Engineer: The target is the ascorbate-specific PTS system EIIA component from Bacillales.

Target sequence: MLRELLTRDRIQVIEEVPTWEDAIRLAAQPLLDDGSIQDSYIQAMIHNVKELGPYVVIAPDIAIPHSRPENGVNRVGMSFLKCHKPVSFSEKAEHRVRLLFVLAATDNDSHLGALSQLTEVLSDPNSLQILLTTDSIEEILQLIQV

Starting binder: SKKEIFRRAIRIFFRVIKYAAEDSEESYKKLKEVYEEAKKLLKKNPGSQILKNAIKYIEKLFPRHERRLRERRERQ

The predicted pose of the binder on its target:
């Protein structure tokens, strides 16, 4: 479930980061630190954005950086970075992002319940507004538990 | 509703992630199915940016997926 993937140590709230590459690196760092992913996975996510464009930006303010599991996923994981100042994934305004959810998936379906819960959070206007405006990791944790 | 369309579009995006993770004939077939579903939903909701993004992502994946499958067959 989402609470089991997005633990406190995988949630970061910061003021700003200079580039989208740095945002991906910083967002993924907790998964690298605990061995869920290898550095090659971070490099693959950045490469994909350069090759395919900012496809990871699924909606204004929301990006889901990810790559293929063979690029360096050891176990399923998710991390979240909230930037108070938006990060630009391109020159287009719709590619400005404050919410980055790094997804490290494996071949099994053990993460599908967590993705369903994340979908409900992101699709609820009140929940999304809290995510966009809060500076409290505790408030984020409360939101993802319910 | 706008919330329901957004929810369905996010689910489509996660299915794309799942199917893009493999280079199998089965995953490619499912990716084609989700592509048709996304296009149909976009026609009903032409302003949906998340659906436009998902469709663009899938369209970039098709040539890479076909190439990888061909290369695997040629190396057997």
């Amino acid at each position: 479930m989402l609470r089991e993937l997005l633990t406190r140590d995988r949630i970061q709230v910061i003021e700003e980061v200079p580039t989208w590459e740095d945002a991906i690196r910083l967002a993924a760092q907790p998964l690298l630190d605990d061995g869920s992913i290898q550095d090659s996975y971070i490099q693959a996510m950045i490469h994909n954005v350069k090759e395919l464009g900012p496809y990871v930006v699924i909606a204004p303010d929301i990006a889901i950086p990810h790559s293929r599991p063979e690029n360096g996923v050891n176990r399923v994981g998710m991390s979240f970075l909230k930037c108070h100042k938006p990060v630009s994934f391109s020159e287009k305004a719709e590619h400005r992002v404050r919410l980055l959810f790094v997804l490290a998936a494996t071949d099994n379906d053990s993460h599908l319940g967590a993705l369903s819960q994340l979908t409900e959070v992101l699709s609820d206007p009140n929940s999304l507004q809290i995510l966009l405006t809060t500076d409290s990791i505790e408030e984020i944790l409360q939101l993802i538990q319910v | 509703s706008k919330k329901e369309i957004f929810r369905r579009a996010i689910r489509i995006f996660f299915r794309v992630i799942k199917y893009a993770a493999e280079d199998s004939e089965e995953s490619y077939k499912k990716l084609k199915e989700v592509y048709e579903e996304a296009k149909k939903l976009l026609k009903k909701n032409p302003g949906s940016q998340i659906l436009k993004n998902a469709i663009k992502y899938i369209e970039k994946l098709f040539p890479r997926h076909e190439r990888r499958l061909r290369e695997r067959r040629e190396r057997q």

Analyst: All structures and binding outcomes here are computed predictions, with no measurements behind them.

Engineer: Is a variant with lysine 3 to arginine and phenylalanine 6 to alanine worth synthesizing for tighter binding?

Analyst: Likely yes: predicted binding improves greatly. In the binder's first helix, Arg3 trades lysine's salt bridge with target Asp124 for one with Glu120, and hydrogen-bonds to that residue's backbone. Ala6 keeps target Ser123 but gives up Ala59 and Leu122. Binder Asn53 gains a hydrogen bond to target Ile58's backbone, so less bulk may let the helices settle differently. Neither substitution can take sole credit, and both carry forward.

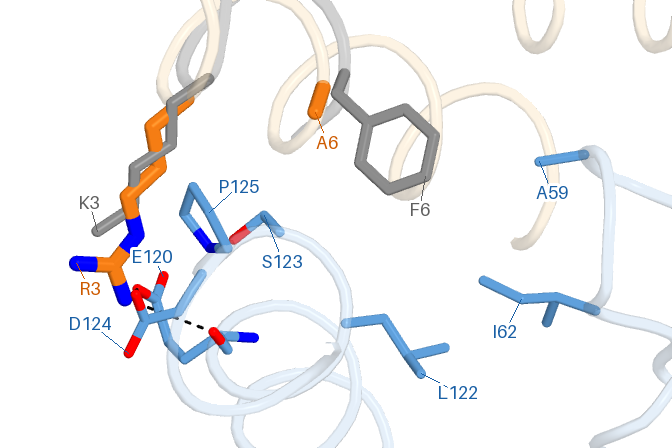
Lysine 3 to arginine and phenylalanine 6 to alanine near target Ala59, Glu120, Ser123 and Asp124, with old side chains gray, new ones orange and target residues blue. Each close-up shows one of several predicted models, with close polar atoms joined by dashes; some don't hold up in repeat predictions, and the text doesn't count them.

Engineer: Can you tell me how binding shifts, if at all, with arginine 11 to tyrosine and tyrosine 57 to tryptophan?

Analyst: It shifts sharply downward in the prediction. Neutral Tyr11 cannot keep the salt bridge to target Glu120. In the binder's third helix, Tyr57 hydrogen-bonded to target His66; the larger Trp57 leaves it and lies against Gly53, Pro54 and Tyr55. Either lost polar contact could matter.

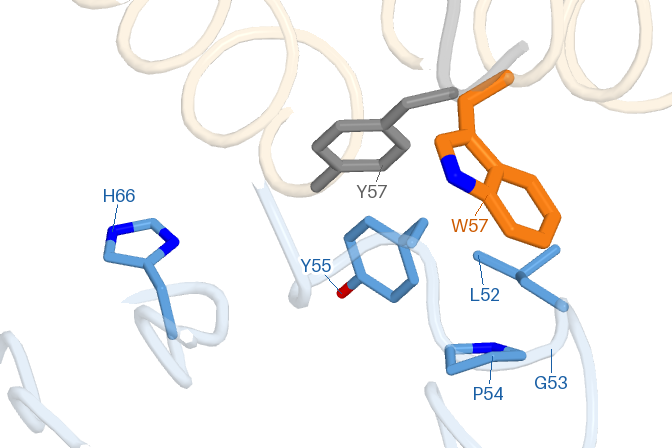
Tyrosine 57 to tryptophan, with target Gly53, Pro54, Tyr55 and His66.

Engineer: How do phenylalanine 14 to methionine and arginine 64 to glutamate look for binding?

Analyst: Poor; modelled binding deteriorates badly. Flexible Met14 keeps target Ile64 but swaps Leu115 for Leu118, perhaps filling this hydrophobic patch less well than a ring. Glu64 loses arginine's contact with target Leu52, and binder Arg3 lets go of target Glu120.

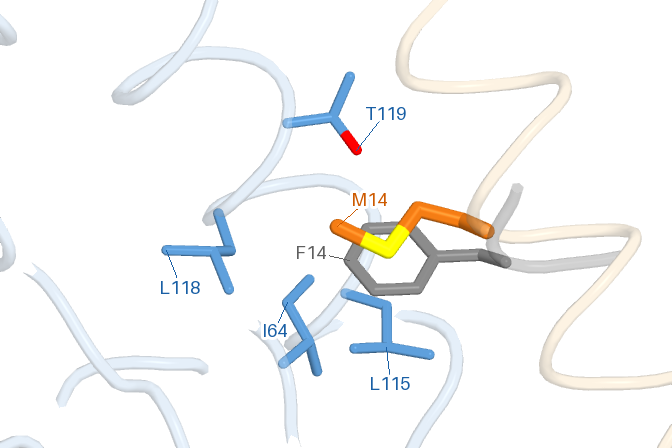
Phenylalanine 14 to methionine, with target Ile64, Leu115 and Leu118.

Engineer: What happens if we go with arginine 11 to asparagine and alanine 20 to glutamate?

Analyst: Predicted binding gets weaker. Glu20 keeps the backbone hydrogen bond to target Arg68 and rests against it, but forms no salt bridge. Asn11 only grazes target Thr119. Both replacements of Arg11 forfeit the pairing with target Glu120, suggesting its charge is useful.

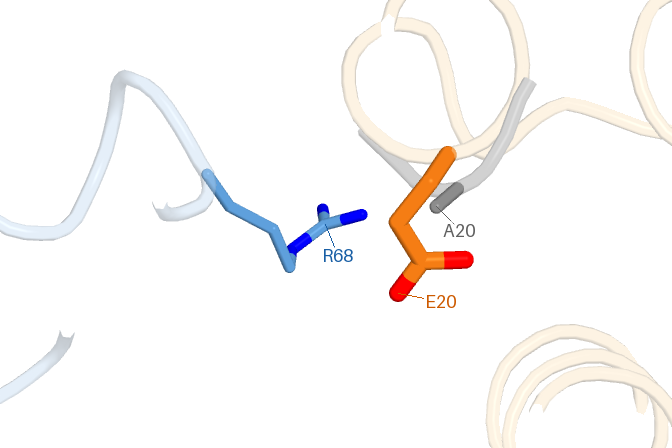
Alanine 20 to glutamate, with target Arg68.

Engineer: Is isoleucine 10 to alanine with isoleucine 50 to methionine worth making?

Analyst: No, it is predicted to bind far worse, with no reliable placement on the target. Binder Ile10 sat against target Thr119, Leu122 and Ser123, and Ile50 against Ala59. Alanine may leave a hollow, though methionine's share of the loss is unknown.

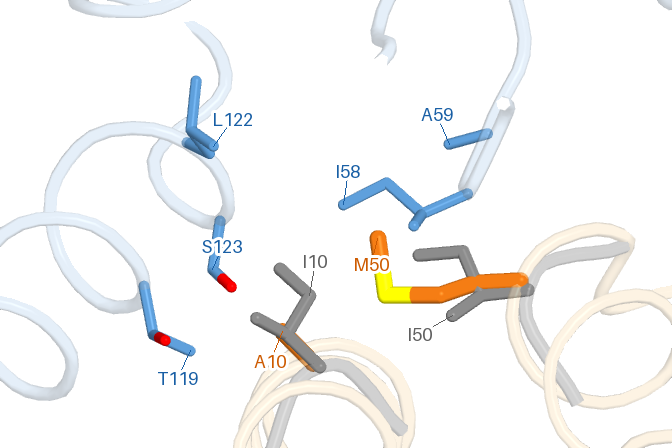
Isoleucine 10 to alanine and isoleucine 50 to methionine, with target Ala59, Thr119, Leu122 and Ser123.

Engineer: How does binding shift with isoleucine 17 to glutamate and lysine 60 to alanine?

Analyst: Steeply downward, by prediction, and the binding arrangement becomes uncertain. Binder Ile17 lay against target His66, while Lys60 touched Leu52 and hydrogen-bonded to its backbone. Burying a charge in place of isoleucine could be costly, but this pair cannot separate the causes.

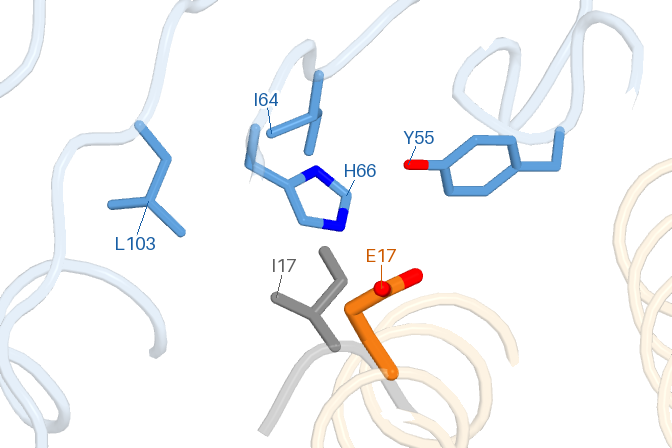
Isoleucine 17 to glutamate, with target Tyr55, Ile64, His66 and Leu103.

Engineer: How do arginine 3 to histidine and histidine 65 to aspartate look?

Analyst: Poor, with a large predicted loss. Where binder His65 only brushed target Arg68, Asp65 forms a salt bridge. But His3, shorter than arginine and mostly neutral, loses its hold on target Glu120 and hydrogen-bonds to Ser123's backbone instead. That loss may outweigh the new pairing.

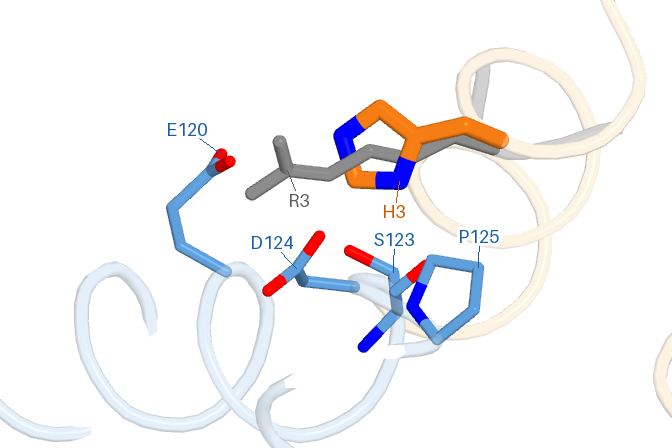
Arginine 3 to histidine, with target Glu120, Ser123 and Asp124.

Engineer: What happens with lysine 60 to alanine and arginine 68 to glutamate?

Analyst: Predicted binding improves. The binder's Arg68 sat near the target's own Arg68, and glutamate turns that repulsion into a salt bridge. Ala60 gives up lysine's hydrogen bond but nestles against target Leu52 and Tyr55, while binder Arg67 now pairs with target Glu51. The charge reversal is a plausible driver, though not isolated. Ala60 being tolerated here also points to Glu17 as the earlier problem. Both substitutions join the best design so far.

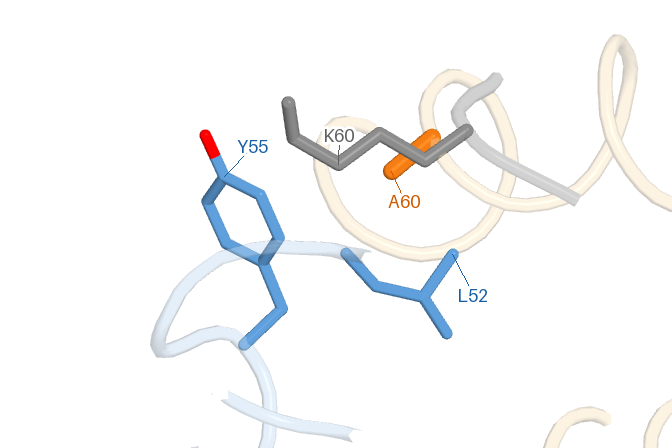
Lysine 60 to alanine, with target Leu52 and Tyr55.

Engineer: Is lysine 18 to arginine with aspartate 23 to valine worth synthesizing?

Analyst: Probably not; predicted binding looks about unchanged. Arg18 drops lysine's salt bridge to target Asp109 and merely skims Leu112. In the binder's loop, Val23 is as loosely associated with target Arg68 as aspartate was. The Asp109 bridge seems dispensable, and the best design so far stands.

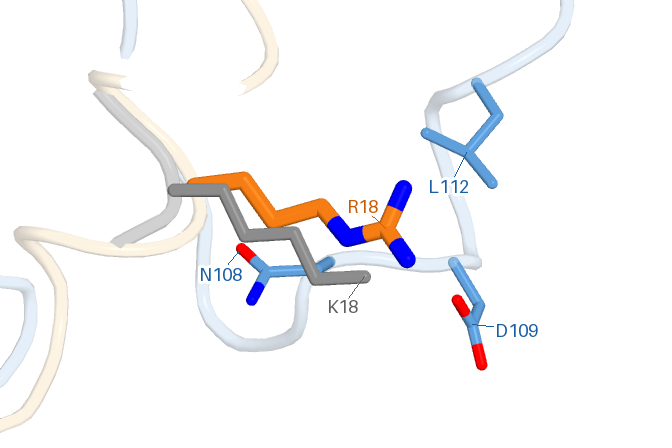
Lysine 18 to arginine, with target Asn108, Asp109 and Leu112.

Engineer: Does binding shift with isoleucine 10 to phenylalanine and phenylalanine 62 to leucine?

Analyst: It hardly shifts in the model. Phe10 keeps target Thr119, Leu122 and Ser123 and also reaches Ile58, so there seems to be room for a larger hydrophobic group. Binder position 62 has no lasting target contact either way. Neither substitution is kept.

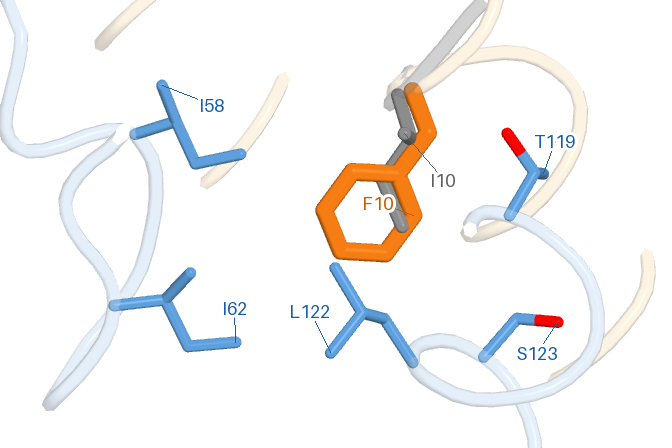
Isoleucine 10 to phenylalanine, with target Ile58, Thr119, Leu122 and Ser123.

Engineer: How do isoleucine 50 to glycine and arginine 64 to glutamine look?

Analyst: Poor; computed binding declines. Gly50 loses the packing on target Ala59 and may loosen its helix. Gln64 removes a positive charge near target Arg68, but trades the hydrogen bond to Asn48 for contact with Leu52. Binder Arg67 also loses its bridge to target Glu51.

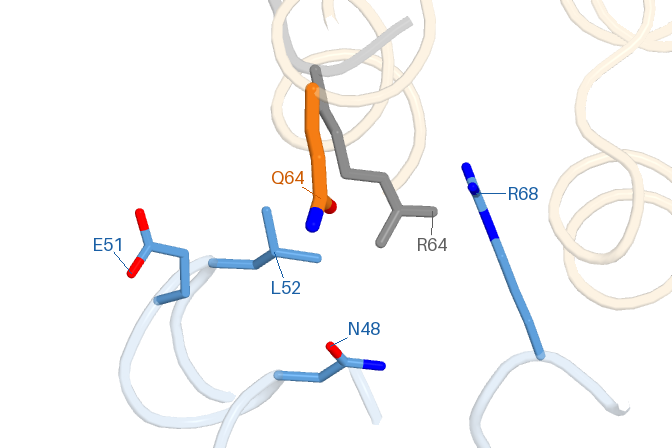
Arginine 64 to glutamine, with target Asn48, Glu51, Leu52 and Arg68.

Engineer: What happens with glutamine 49 to leucine and arginine 64 to lysine?

Analyst: Predicted binding gets much weaker. Leu49 still touches target Pro60 and Lys64 still hydrogen-bonds to Asn48, so their own contacts don't explain it. Elsewhere, binder Asn53 loses its bond to target Ile58, and binder Lys56 and Ala60 leave target Tyr55, hinting that the third helix shifts.

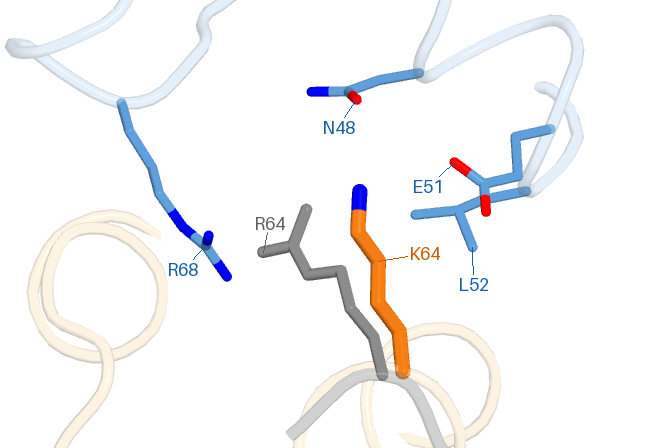
Arginine 64 to lysine, with target Asn48, Glu51, Leu52 and Arg68.

Engineer: Is isoleucine 17 to phenylalanine with asparagine 53 to leucine worth making?

Analyst: No, predicted binding is far worse, and no dependable pose emerges. Binder Ile17 fitted against target His66 and Leu103, where a ring may be too bulky. Leucine's side chain cannot reproduce Asn53's hydrogen bond to target Ile58's backbone. Either could be responsible.

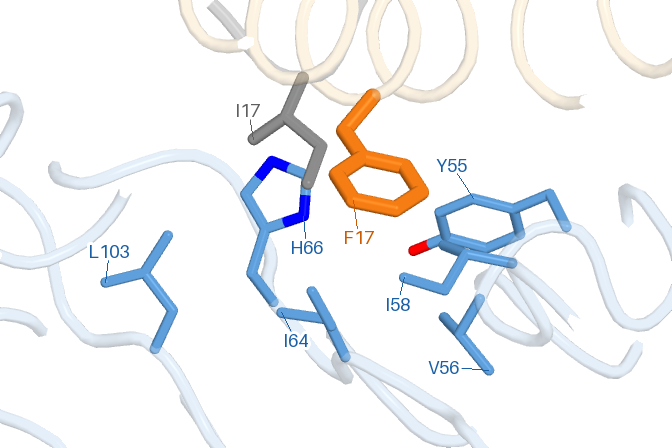
Isoleucine 17 to phenylalanine, with target Ile58, Ile64, His66 and Leu103.

Engineer: How does binding shift with arginine 7 to methionine and phenylalanine 13 to valine?

Analyst: Strongly downward, as modelled. Met7 leaves target Thr119 and Glu120 for Ser123, and the smaller Val13 still touches Ile58. Along with Arg7's salt bridge to Glu120, those from binder Arg3 and Arg11 disappear, suggesting these arginines work as a cluster.

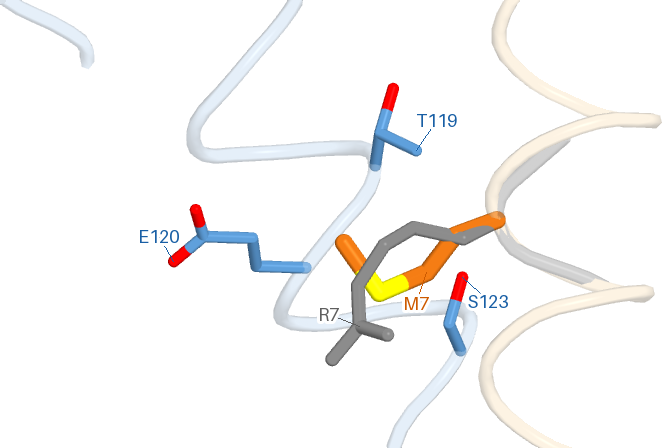
Arginine 7 to methionine, with target Thr119, Glu120 and Ser123.

Engineer: How do isoleucine 17 to leucine and tyrosine 57 to glutamate look?

Analyst: Poor; predicted binding falls a long way. Leu17 keeps target His66 but exchanges Leu103 for Tyr55. Glu57 stays on target Tyr55 but hydrogen-bonds to His95 instead of His66. Even distant binder Arg3 releases target Glu120, so the whole binder may sit differently.

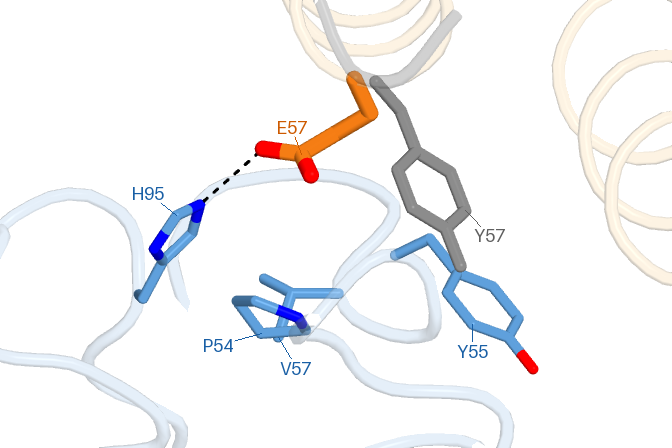
Tyrosine 57 to glutamate, with the old binder laid onto the new pose beside target Pro54, Tyr55, Val57 and His95.

Engineer: What happens with arginine 64 to leucine and glutamate 68 to leucine?

Analyst: Binding is expected to weaken. Leu64 rests on target Leu52 but loses the hydrogen bond to Asn48, and Leu68 cannot pair with target Arg68. Binder Asp23 forms a bridge there instead, apparently without compensating. This edge seems to prefer polar partners.

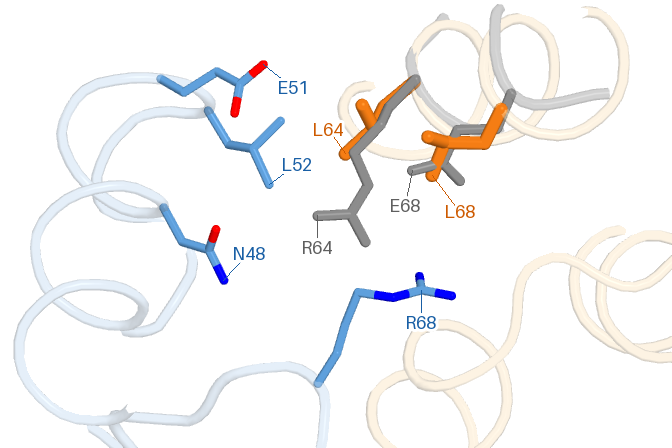
Arginine 64 to leucine and glutamate 68 to leucine, with target Asn48, Glu51, Leu52 and Arg68.

Engineer: Is arginine 3 to asparagine with asparagine 53 to phenylalanine worth synthesizing?

Analyst: No, it probably binds far worse; the model finds no convincing placement. Asn3 lacks the charge and reach that served target Glu120, and Phe53 has no side-chain donor for target Ile58's backbone. Polar anchors on both contacting helices are removed together.

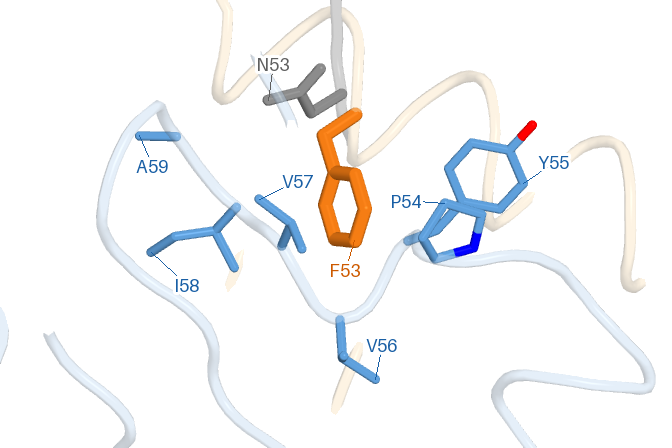
Asparagine 53 to phenylalanine, with the variant laid onto the earlier design's pose beside target Val57, Ile58 and Ala59.

Engineer: How does binding shift with isoleucine 10 to histidine and alanine 60 to phenylalanine?

Analyst: Far downward in the prediction, with no trustworthy pose. Since binder position 10 tolerated phenylalanine, histidine's polarity beside target Leu122 is a likelier problem than its size. Phe60 may also crowd target Leu52 and Tyr55, where alanine fitted.

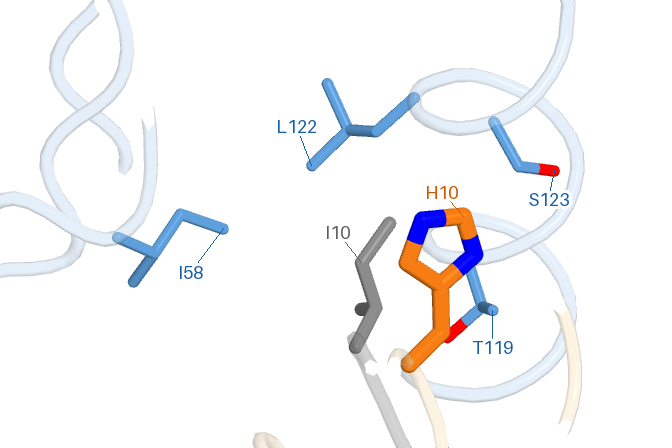
Isoleucine 10 to histidine, with the variant laid onto the earlier design's pose beside target Ile58, Thr119, Leu122 and Ser123.

Engineer: How do phenylalanine 14 to valine and aspartate 23 to glutamate look?

Analyst: Poor, with much weaker predicted binding. The longer Glu23 gains a salt bridge to target Arg68, but Val14 keeps only Leu115 and loses Ile64. Binder Arg3 also moves from target Glu120 to Asp124. As with methionine, losing the ring at position 14 may unsettle the first helix.

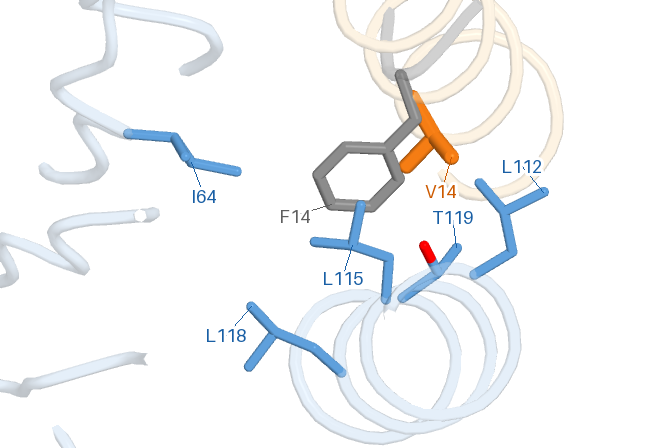
Phenylalanine 14 to valine, with target Ile64, Leu115 and Leu118.

Engineer: Which design is best overall?

Analyst: The one combining lysine 3 to arginine, phenylalanine 6 to alanine, lysine 60 to alanine and arginine 68 to glutamate. It is predicted to bind far better than the start, with a confidently modelled interface.

Final binder: SKREIARRAIRIFFRVIKYAAEDSEESYKKLKEVYEEAKKLLKKNPGSQILKNAIKYIEALFPRHERELRERRERQ

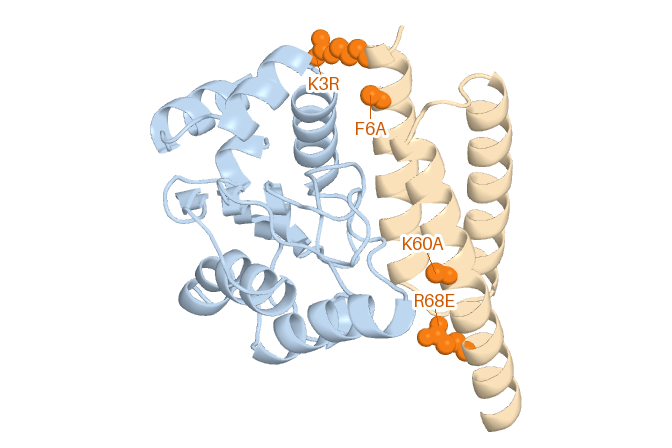
The whole final complex, with the target pale blue, the binder pale orange and side chains that differ from the start as orange spheres.

Engineer: What does this target want from a binder?

Analyst: Substitutions came in pairs, so individual preferences are inferences. On the binder's first helix, the predictions favor arginines at 3, 7 and 11 around target Glu120, with a small residue at 6. They favor a substantial hydrophobic side chain at 10 against target Leu122, phenylalanine at 14 against Ile64 and Leu115, and isoleucine at 17 against His66 and Leu103.

On the third helix, they favor Asn53 bonding to target Ile58's backbone, Tyr57 bonding to His66, a small residue at 60, Arg64 reaching Asn48, and an acid at 68 facing the target's Arg68.

They argue against shrinking the hydrophobic contacts at 10 and 14, putting polar groups at 10 or 17, or giving up the hydrogen bonds at 53 and 57. Extra salt bridges to target Arg68 do not appear to make up for losing these contacts or the hold on Glu120.